Nanobody variants against an Acidovorax DUF4087 domain-containing protein

The target is a DUF4087 domain-containing protein from Acidovorax: MAQRPAQPPMPSTSRAAPLENRCGWFHNPTPGNATLTDRDGEWVISTQAGPEAEGDWPVFTDAQWKKTNGHYGHGCACMKVVVDRSEQRVLRIASATAKPLKACREDRALPRP

The starting nanobody, numbered sequentially rather than by an antibody scheme, is: QVQLQESGGGLVQPGGSLRLSCAASGFTISDYEMYWVRQAPEKGLEWVSTIMSGSDTTYYKDSVKGRFTVSRDNAKNTLYLQMNSLKPEDAAQYYCAKRPGGDKTGSVSQLSRGQGTQVTVSS

Predicted starting complex, target first:
């Protein structure tokens, strides 16, 4: 008889979880959707369907932000985060710093925005 | 001074309807993207709906699509959330909100919001 899969892990909201500094393209193309794309891939911050990371997003100046849909678009940021590596999700943002767009544009480890 | 005042919450049975209102002052709501967000007990703020500035374009959290409708009455400077087919999981404090100043992006916790209005769904 096939066994049921293990129960999903209980979420850990512990502040002892390791923080990682991740830098790359912060995308917010539409309401409710946000990601950070760094050298390791795409990390989900928010979706319309489900999860939203705790904590505050980066704050960008006009010079640091490229509009693609009204006020929505993308910018370059470094963020200190707790992640779920298996789902490539951001669970919590401890801090975030906007960077010049040039910092991500000139980073050869990053894709185009 | 910018102010947002939510009203229209209350107690309803599952399957019932409510219409929330948000009276705005100190700014013109049609000039801004306006949001509905909610917070259930012991949970974080959750984005519910957005209506874009200068258009009829709207966005919804998937769990409320087809049941909730955001709208505005520009003559009354008022935002609305029509909530139909209410479920127990919709019970929360509901807030209308806008982006402060010229911010380009932000999480729901960074939005300027009113005091909220309570929606309770029980049989």
């Amino acid at each position: 008889m096939a066994q049921r899969p293990a129960q999903p892990p209980m979420p850990s909201t512990s502040r002892a979880a390791p923080l990682e500094n991740r830098c790359g393209w912060f995308h917010n193309p539409t309401p409710g959707n946000a990601t950070l794309t760094d050298r390791d891939g795409e990390w989900v911050i928010s979706t319309q369907a489900g999860p939203e990371a705790e904590g505050d997003w980066p704050v960008f100046t006009d010079a640091q932000w490229k509009k693609t849909n009204g006020h929505y678009g993308h910018g370059c940021a470094c963020m200190k985060v707790v992640v779920d590596r298996s789902e490539q999700r951001v669970l919590r943002i401890a801090s975030a710093t906007a960077k010049p767009l040039k910092a991500c544009r000139e980073d050869r480890a990053l894709p185009r925005p | 001074q910018v102010q947002l005042q939510e009203s229209g919450g209350g107690l309803v049975q599952p399957g019932g309807s409510l219409r929330l209102s948000c009276a705005a002052s100190g700014f013109t709501i049609s000039d801004y993207e306006m949001y509905w967000v909610r917070q259930a007990p012991e949970k974080g703020l959750e984005w519910v709906s957005t209506i874009m500035s200068g258009s009829d374009t709207t966005y919804y959290k998937d769990s409320v699509k087809g049941r909730f409708t955001v709208s505005r009455d520009n003559a009354k400077n008022t935002l609305y959330l029509q909530m139909n087919s209410l479920k127990p999981e919709d019970a929360a404090q509901y807030y209308c909100a806008k982006r402060p100043g010229g911010d380009k992006t932000g999480s729901v916790s960074q939005l300027s919001r009113g005091q909220g209005t309570q929606v309770t769904v029980s049989s």

None of these binders has been made or assayed; all structures and binding effects are predictions.

Looking at E33D, the predicted effect on binding is favorable. In CDR1, E33 lies against target H71 and Y72 and hydrogen bonds to the tyrosine. Aspartate keeps the charge but is one methylene shorter, and it only grazes those two rings. The contacts do not explain why this helps. The mutant becomes the parent, the best design so far and the one on which new substitutions are made.

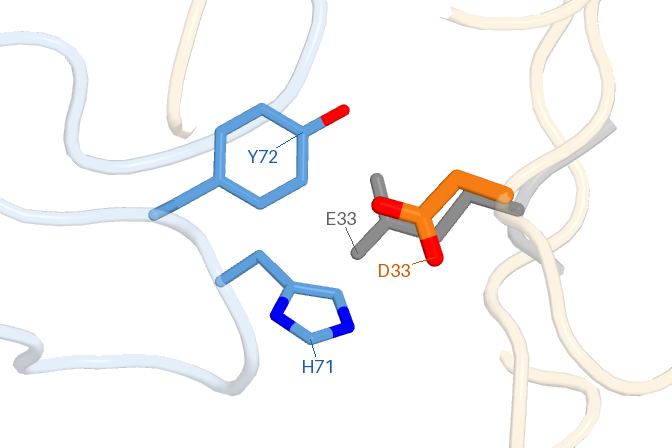
E33D beside target H71 and Y72, with the old side chain in gray, the new one in orange and target residues in blue. Each close-up shows one of several predicted models, with close polar atoms joined by dashes; the discussion ignores those that don't recur across predictions.

With I29F+V108P in place, predicted binding rises. Position 29 in CDR1 has no lasting target contact with either side chain, and position 108 in CDR3 only brushes target E52. Elsewhere, binder R99 settles against target H71, and binder D103 against target K67, near the like charge of target D62. Binder K104 loses its salt bridge to target D62, and binder T105 leaves target F60. An indirect effect on loop shape is plausible, though neither substitution can be credited alone. Both are carried forward.

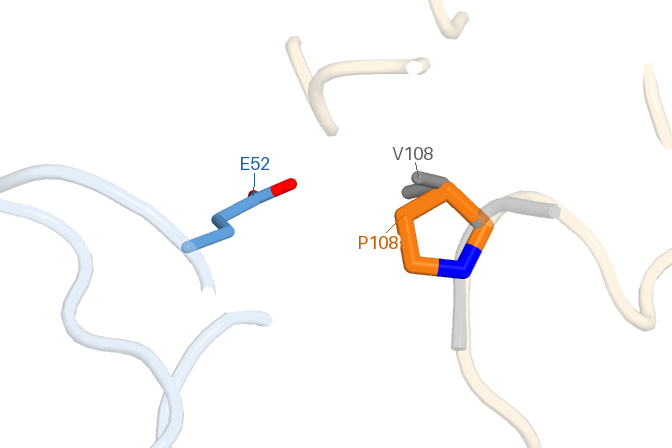
V108P with target E52.

D33E is likely a wash for predicted binding. The restored glutamate rests on target H71 and hydrogen bonds to it, while binder Y59 loses contact with target T30. The earlier advantage of aspartate does not show in this background, so the preference between the two acids may depend on the surrounding loops. The parent keeps D33.

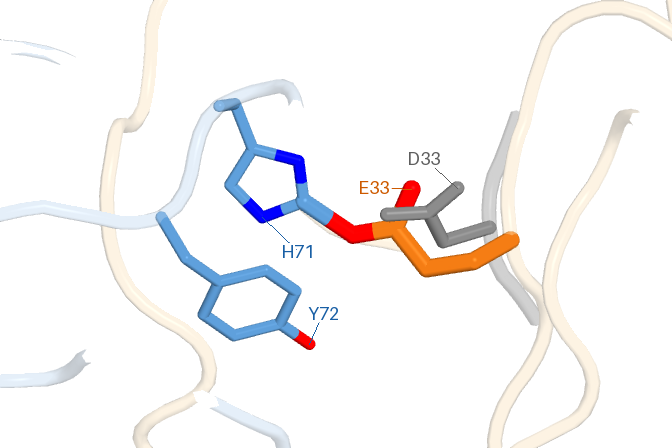
D33E with target H71 and Y72.

The R99H mutant, set against the parent, is predicted to be a far weaker binder. R99 in CDR3 both touches target H71 and hydrogen bonds to it. Histidine keeps the contact without the bond, and binder T105 regains target F60. The shorter, mostly neutral ring probably cannot replace the reach and charge of arginine, so R99 stays.

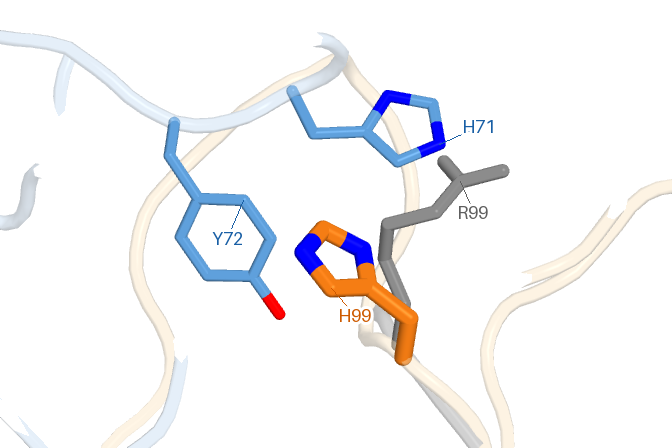
R99H with target H71 and Y72.

For D103E, the computed verdict is neutral. D103 in CDR3 forms a salt bridge with target K67 and a hydrogen bond with target H71, but also sits near the negative charge of target D62. Glutamate holds none of these contacts, and binder T105 returns to target F60. Lost attraction and relieved repulsion may roughly cancel. The parent is unchanged.

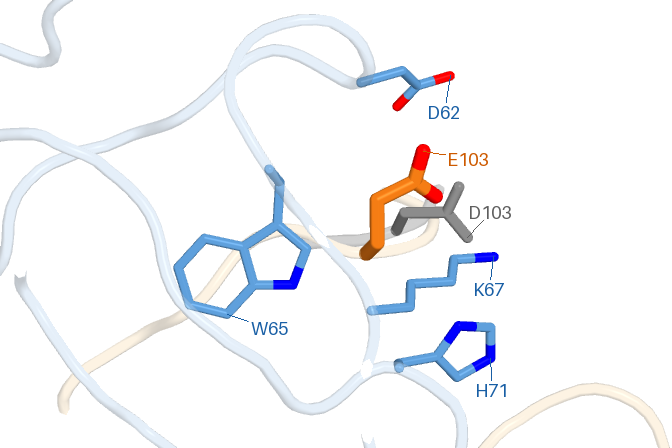
D103E with target D62, W65, K67 and H71.

Swapped into the parent, S109T leaves predicted binding about where it was. Both side chains offer a hydroxyl from CDR3 to target D56, and the extra methyl group appears to be tolerated. Nearby, binder K104 gains contact with target F60 and a salt bridge to target D62, while binder D103 moves off target K67 and D62. This exchange brings no evident net benefit, and S109 is retained.

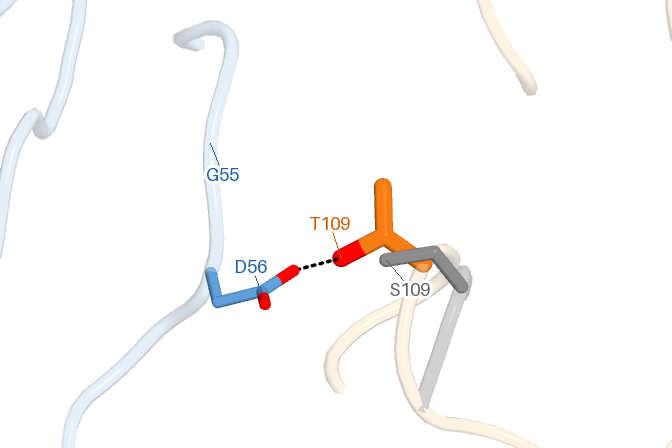
S109T with target G55 and D56.

Looking at T50D+T105S, the binding prediction is strongly unfavorable. In the parent, T50 in CDR2 lies against target P31, and T105 in CDR3 hydrogen bonds to target N28. The mutant cannot be placed reliably on the target, so its contacts are unknown. A carboxylate against a nonpolar proline ring could be costly, as could losing the methyl group at 105, but the two effects cannot be separated. Neither substitution is kept.

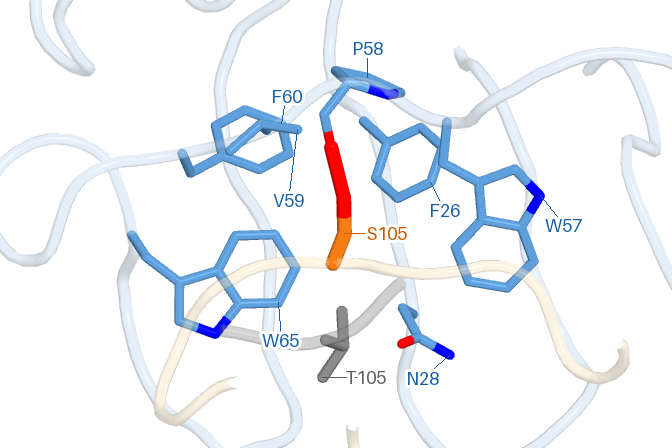
T105S with target residues including F26, N28, W57, F60 and W65.

With G101P in place, modelled binding rises. Neither residue at this CDR3 position makes a lasting target contact. Binder K104 gains target F60 and the salt bridge to target D62, while binder D103 gives up its pairing with target K67 and its close approach to target D62. S109T produces the same exchange without a gain, so these contacts are not a sufficient explanation. Proline restricts the backbone far more than glycine and may hold the loop nearer its bound shape. G101P joins the parent.

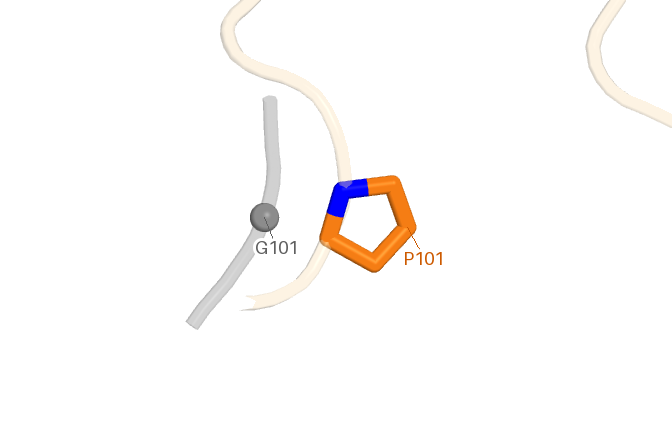
G101P, with no target residue near enough to be drawn.

Y35M is predicted to be a major setback. The hydroxyl of Y35 in CDR1 hydrogen bonds to target Y72, whereas methionine has no hydroxyl and finds no stable partner. The nanobody shifts, bringing its R99 onto target Y72 and its P101 onto target W65. In the framework, W47 loses a backbone hydrogen bond to target E52, and K61 lets go of target T47 and Q48. Y35 seems to help set the orientation of the whole binder, and it stays.

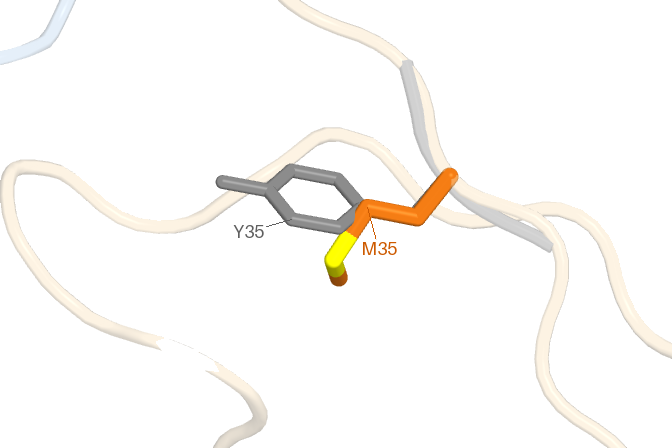
Y35M, with the old binder laid onto the new pose and no target residue near enough to be drawn.

The Y59S mutant is expected to bind far more weakly than the parent. The ring of Y59 in CDR2 covers target T30 and P31, while serine reaches only the proline. The hydrogen bond from binder T105 to target N28 also disappears. This target loop appears to need a broad, flat surface that a small hydroxyl side chain cannot supply. The substitution is dropped.

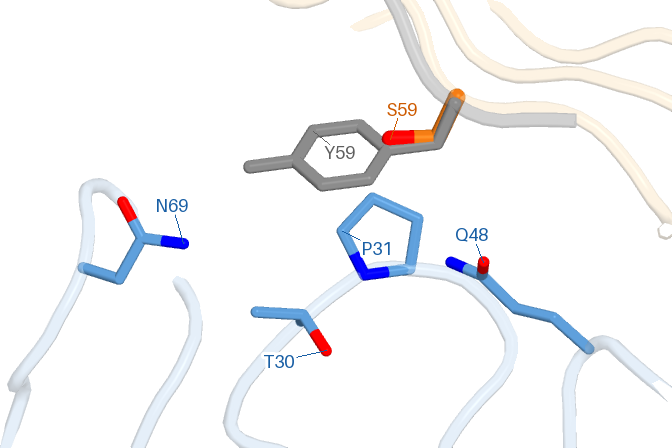
Y59S with target T30, P31, Q48 and N69.

For D31T, the predicted verdict is neutral. D31 in CDR1 only skims target H71, and threonine makes no persistent contact. Removing the charge seems to matter little at this edge of the interface. The parent keeps D31.

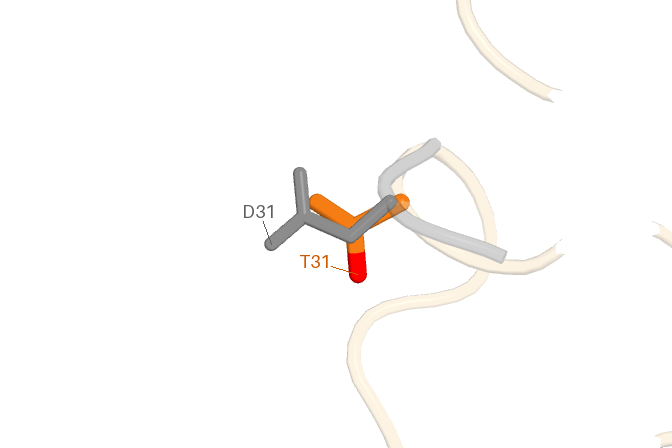
D31T, with no target residue near enough to be drawn.

Swapped into the parent, S107Q impairs predicted binding. S107 in CDR3 rests on target W57. The longer glutamine touches target E52, D56 and W57, with hydrogen bonds to target E52 and the backbone of target G55 and W57, and binder G106 gains a backbone bond to target N28. However, binder W47 loses its bond to target E52, and binder K61 loses target T47 and Q48. The new local contacts may come at the expense of more valuable framework ones. S107 stays.

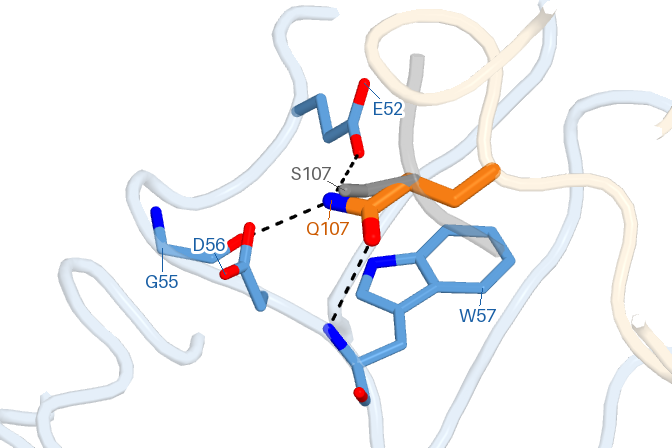
S107Q with target E52, G55, D56 and W57.

Looking at G102L, the computed effect on binding is strongly unfavorable. G102 in CDR3 makes only glancing contact with target F60, and the leucine mutant yields no dependable bound structure. There may be no room for a bulky side chain, or the loop may need backbone angles that only glycine adopts easily. The glycine is retained.

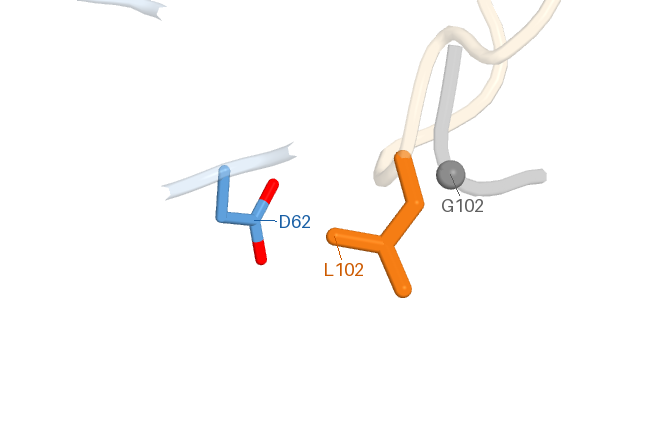
G102L with target D62.

With K104Q+T105W in place, predicted binding falls sharply. In the parent, K104 lies along target F60, D62 and W65 and forms a salt bridge with the aspartate; glutamine keeps only target F60. Binder T105 nestles among target F26, W57, F60 and W65 and hydrogen bonds to target N28. Tryptophan also bonds to that asparagine, but lies against target N28, W57 and Y72, leaving most of the aromatic cluster. Binder D103 returns to target K67, close to target D62. This mutant alone cannot apportion the loss, and neither substitution is kept.

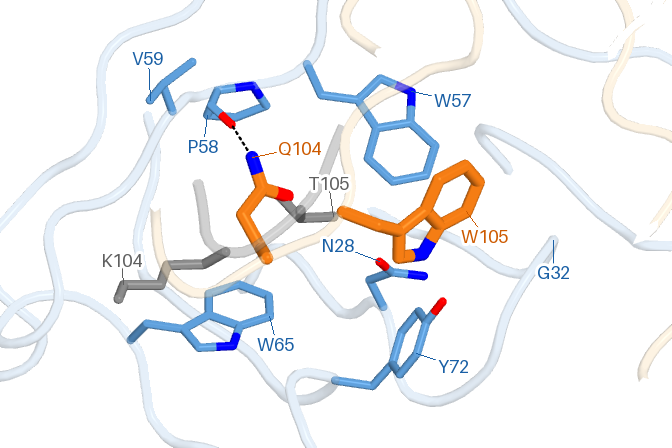
K104Q+T105W with target residues including N28, W57, W65 and Y72.

K104Q alone is likely a major setback for modelled binding. Glutamine still touches target F60 and W65, but offers target D62 a neutral hydrogen bond in place of the salt bridge. Target N28 loses its bond to binder T105 and gains one to the backbone of binder G106. The positive charge probably matters here. K104Q is enough to cause a large predicted loss, which leaves the effect of T105W by itself unknown. K104 stays.

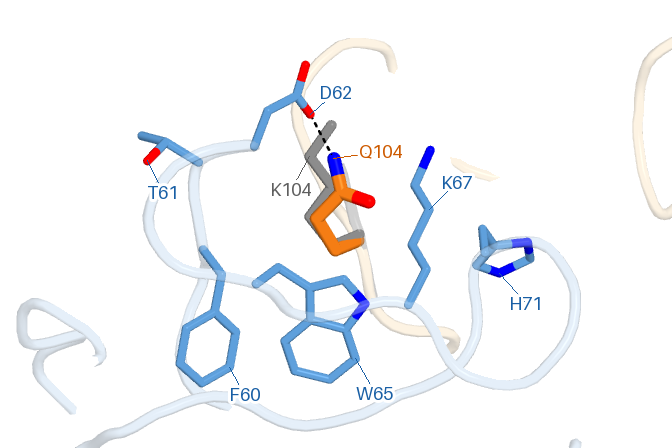
K104Q with target residues including F60, D62 and W65.

Set against the parent, the Y59R mutant is a far weaker binder in the prediction. Tyrosine lies over target T30 and P31, while with arginine no trustworthy placement emerges. Together with Y59S, this suggests that size alone is not enough, and that the patch suits an aromatic ring better than a small polar or flexible charged side chain. The parent keeps Y59.

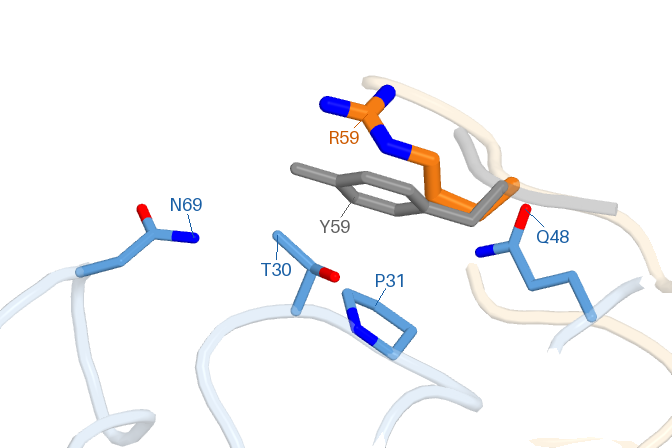
Y59R with target T30, P31, Q48 and N69.

For K104V, the computed verdict is a loss. Valine preserves contact with target F60 and W65 but cannot pair with target D62, and binder T105 loses both target F60 and its bond to target N28. The drop is milder than with glutamine, perhaps because a nonpolar side chain suits the aromatic rings. Lysine apparently serves both needs, with a hydrocarbon stem for the rings and a charged tip for the aspartate, and it is retained.

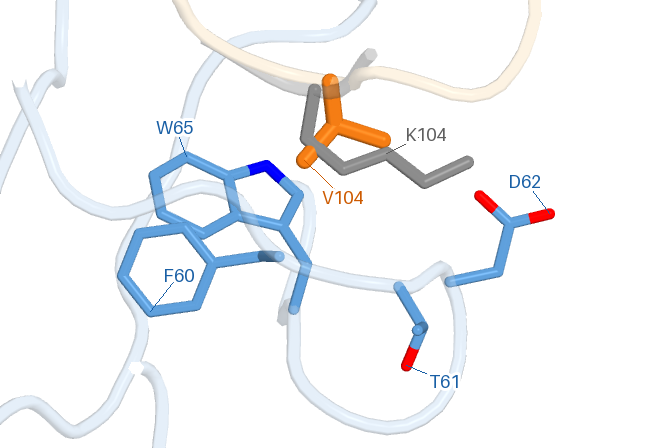
K104V with target F60, T61, D62 and W65.

Swapped into the parent, R99P weakens predicted binding. Arginine rests against target H71, whereas proline has no lasting contact. Binder K104 also loses target F60 and its salt bridge to target D62, which suggests that a proline here reshapes CDR3. The contacts do not explain why histidine costs more in the earlier parent. R99 stays.

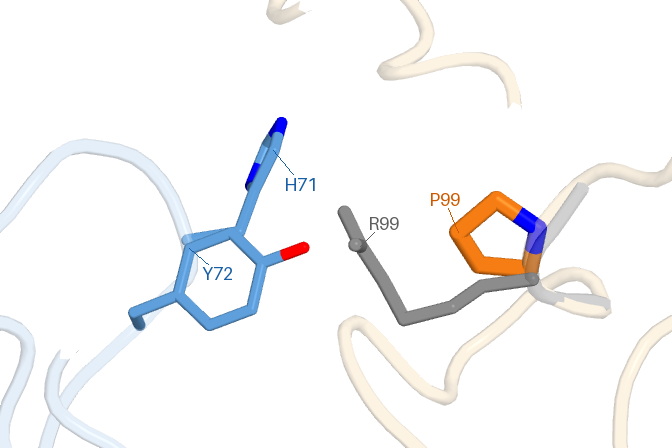
R99P with target H71 and Y72.

The best design overall carries I29F+E33D+G101P+V108P and is predicted to bind far better than the start, with a confidently modelled interface: QVQLQESGGGLVQPGGSLRLSCAASGFTFSDYDMYWVRQAPEKGLEWVSTIMSGSDTTYYKDSVKGRFTVSRDNAKNTLYLQMNSLKPEDAAQYYCAKRPPGDKTGSPSQLSRGQGTQVTVSS

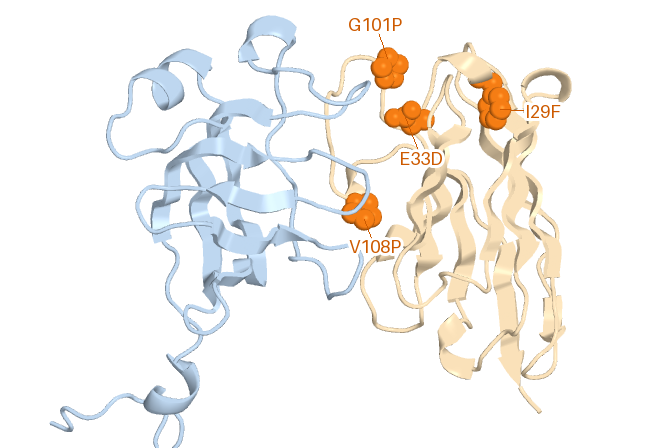
The final complex, with the target in pale blue, the binder in pale orange and side chains that differ from the start as orange spheres.

Against this target, the predictions favor tyrosine at binder position 35 to hydrogen bond with target Y72, tyrosine at 59 to cover target T30 and P31, arginine at 99 against target H71, and lysine at 104 to span target F60 and W65 and pair with target D62. Binder T50 on target P31 and binder T105 in the aromatic cluster by target N28 look worth keeping, though each is changed only in a double mutant. Serine is preferred to glutamine at binder 107, and either serine or threonine serves at 109. The binder's framework W47, K61 and D62 hold the target loop from T47 to E52, while its M52 meets target Y72 and its Q110 meets target D56 and W57; alternatives at these positions are untested.

The predicted gains come from positions with little direct contact: proline at binder 101, the pair F29 and P108, and, less consistently, aspartate at 33. The predictions argue against replacing either tyrosine, removing the positive charge at 99 or 104, putting a bulky residue in place of G102, or adding CDR3 contacts that loosen the framework's hold on the target.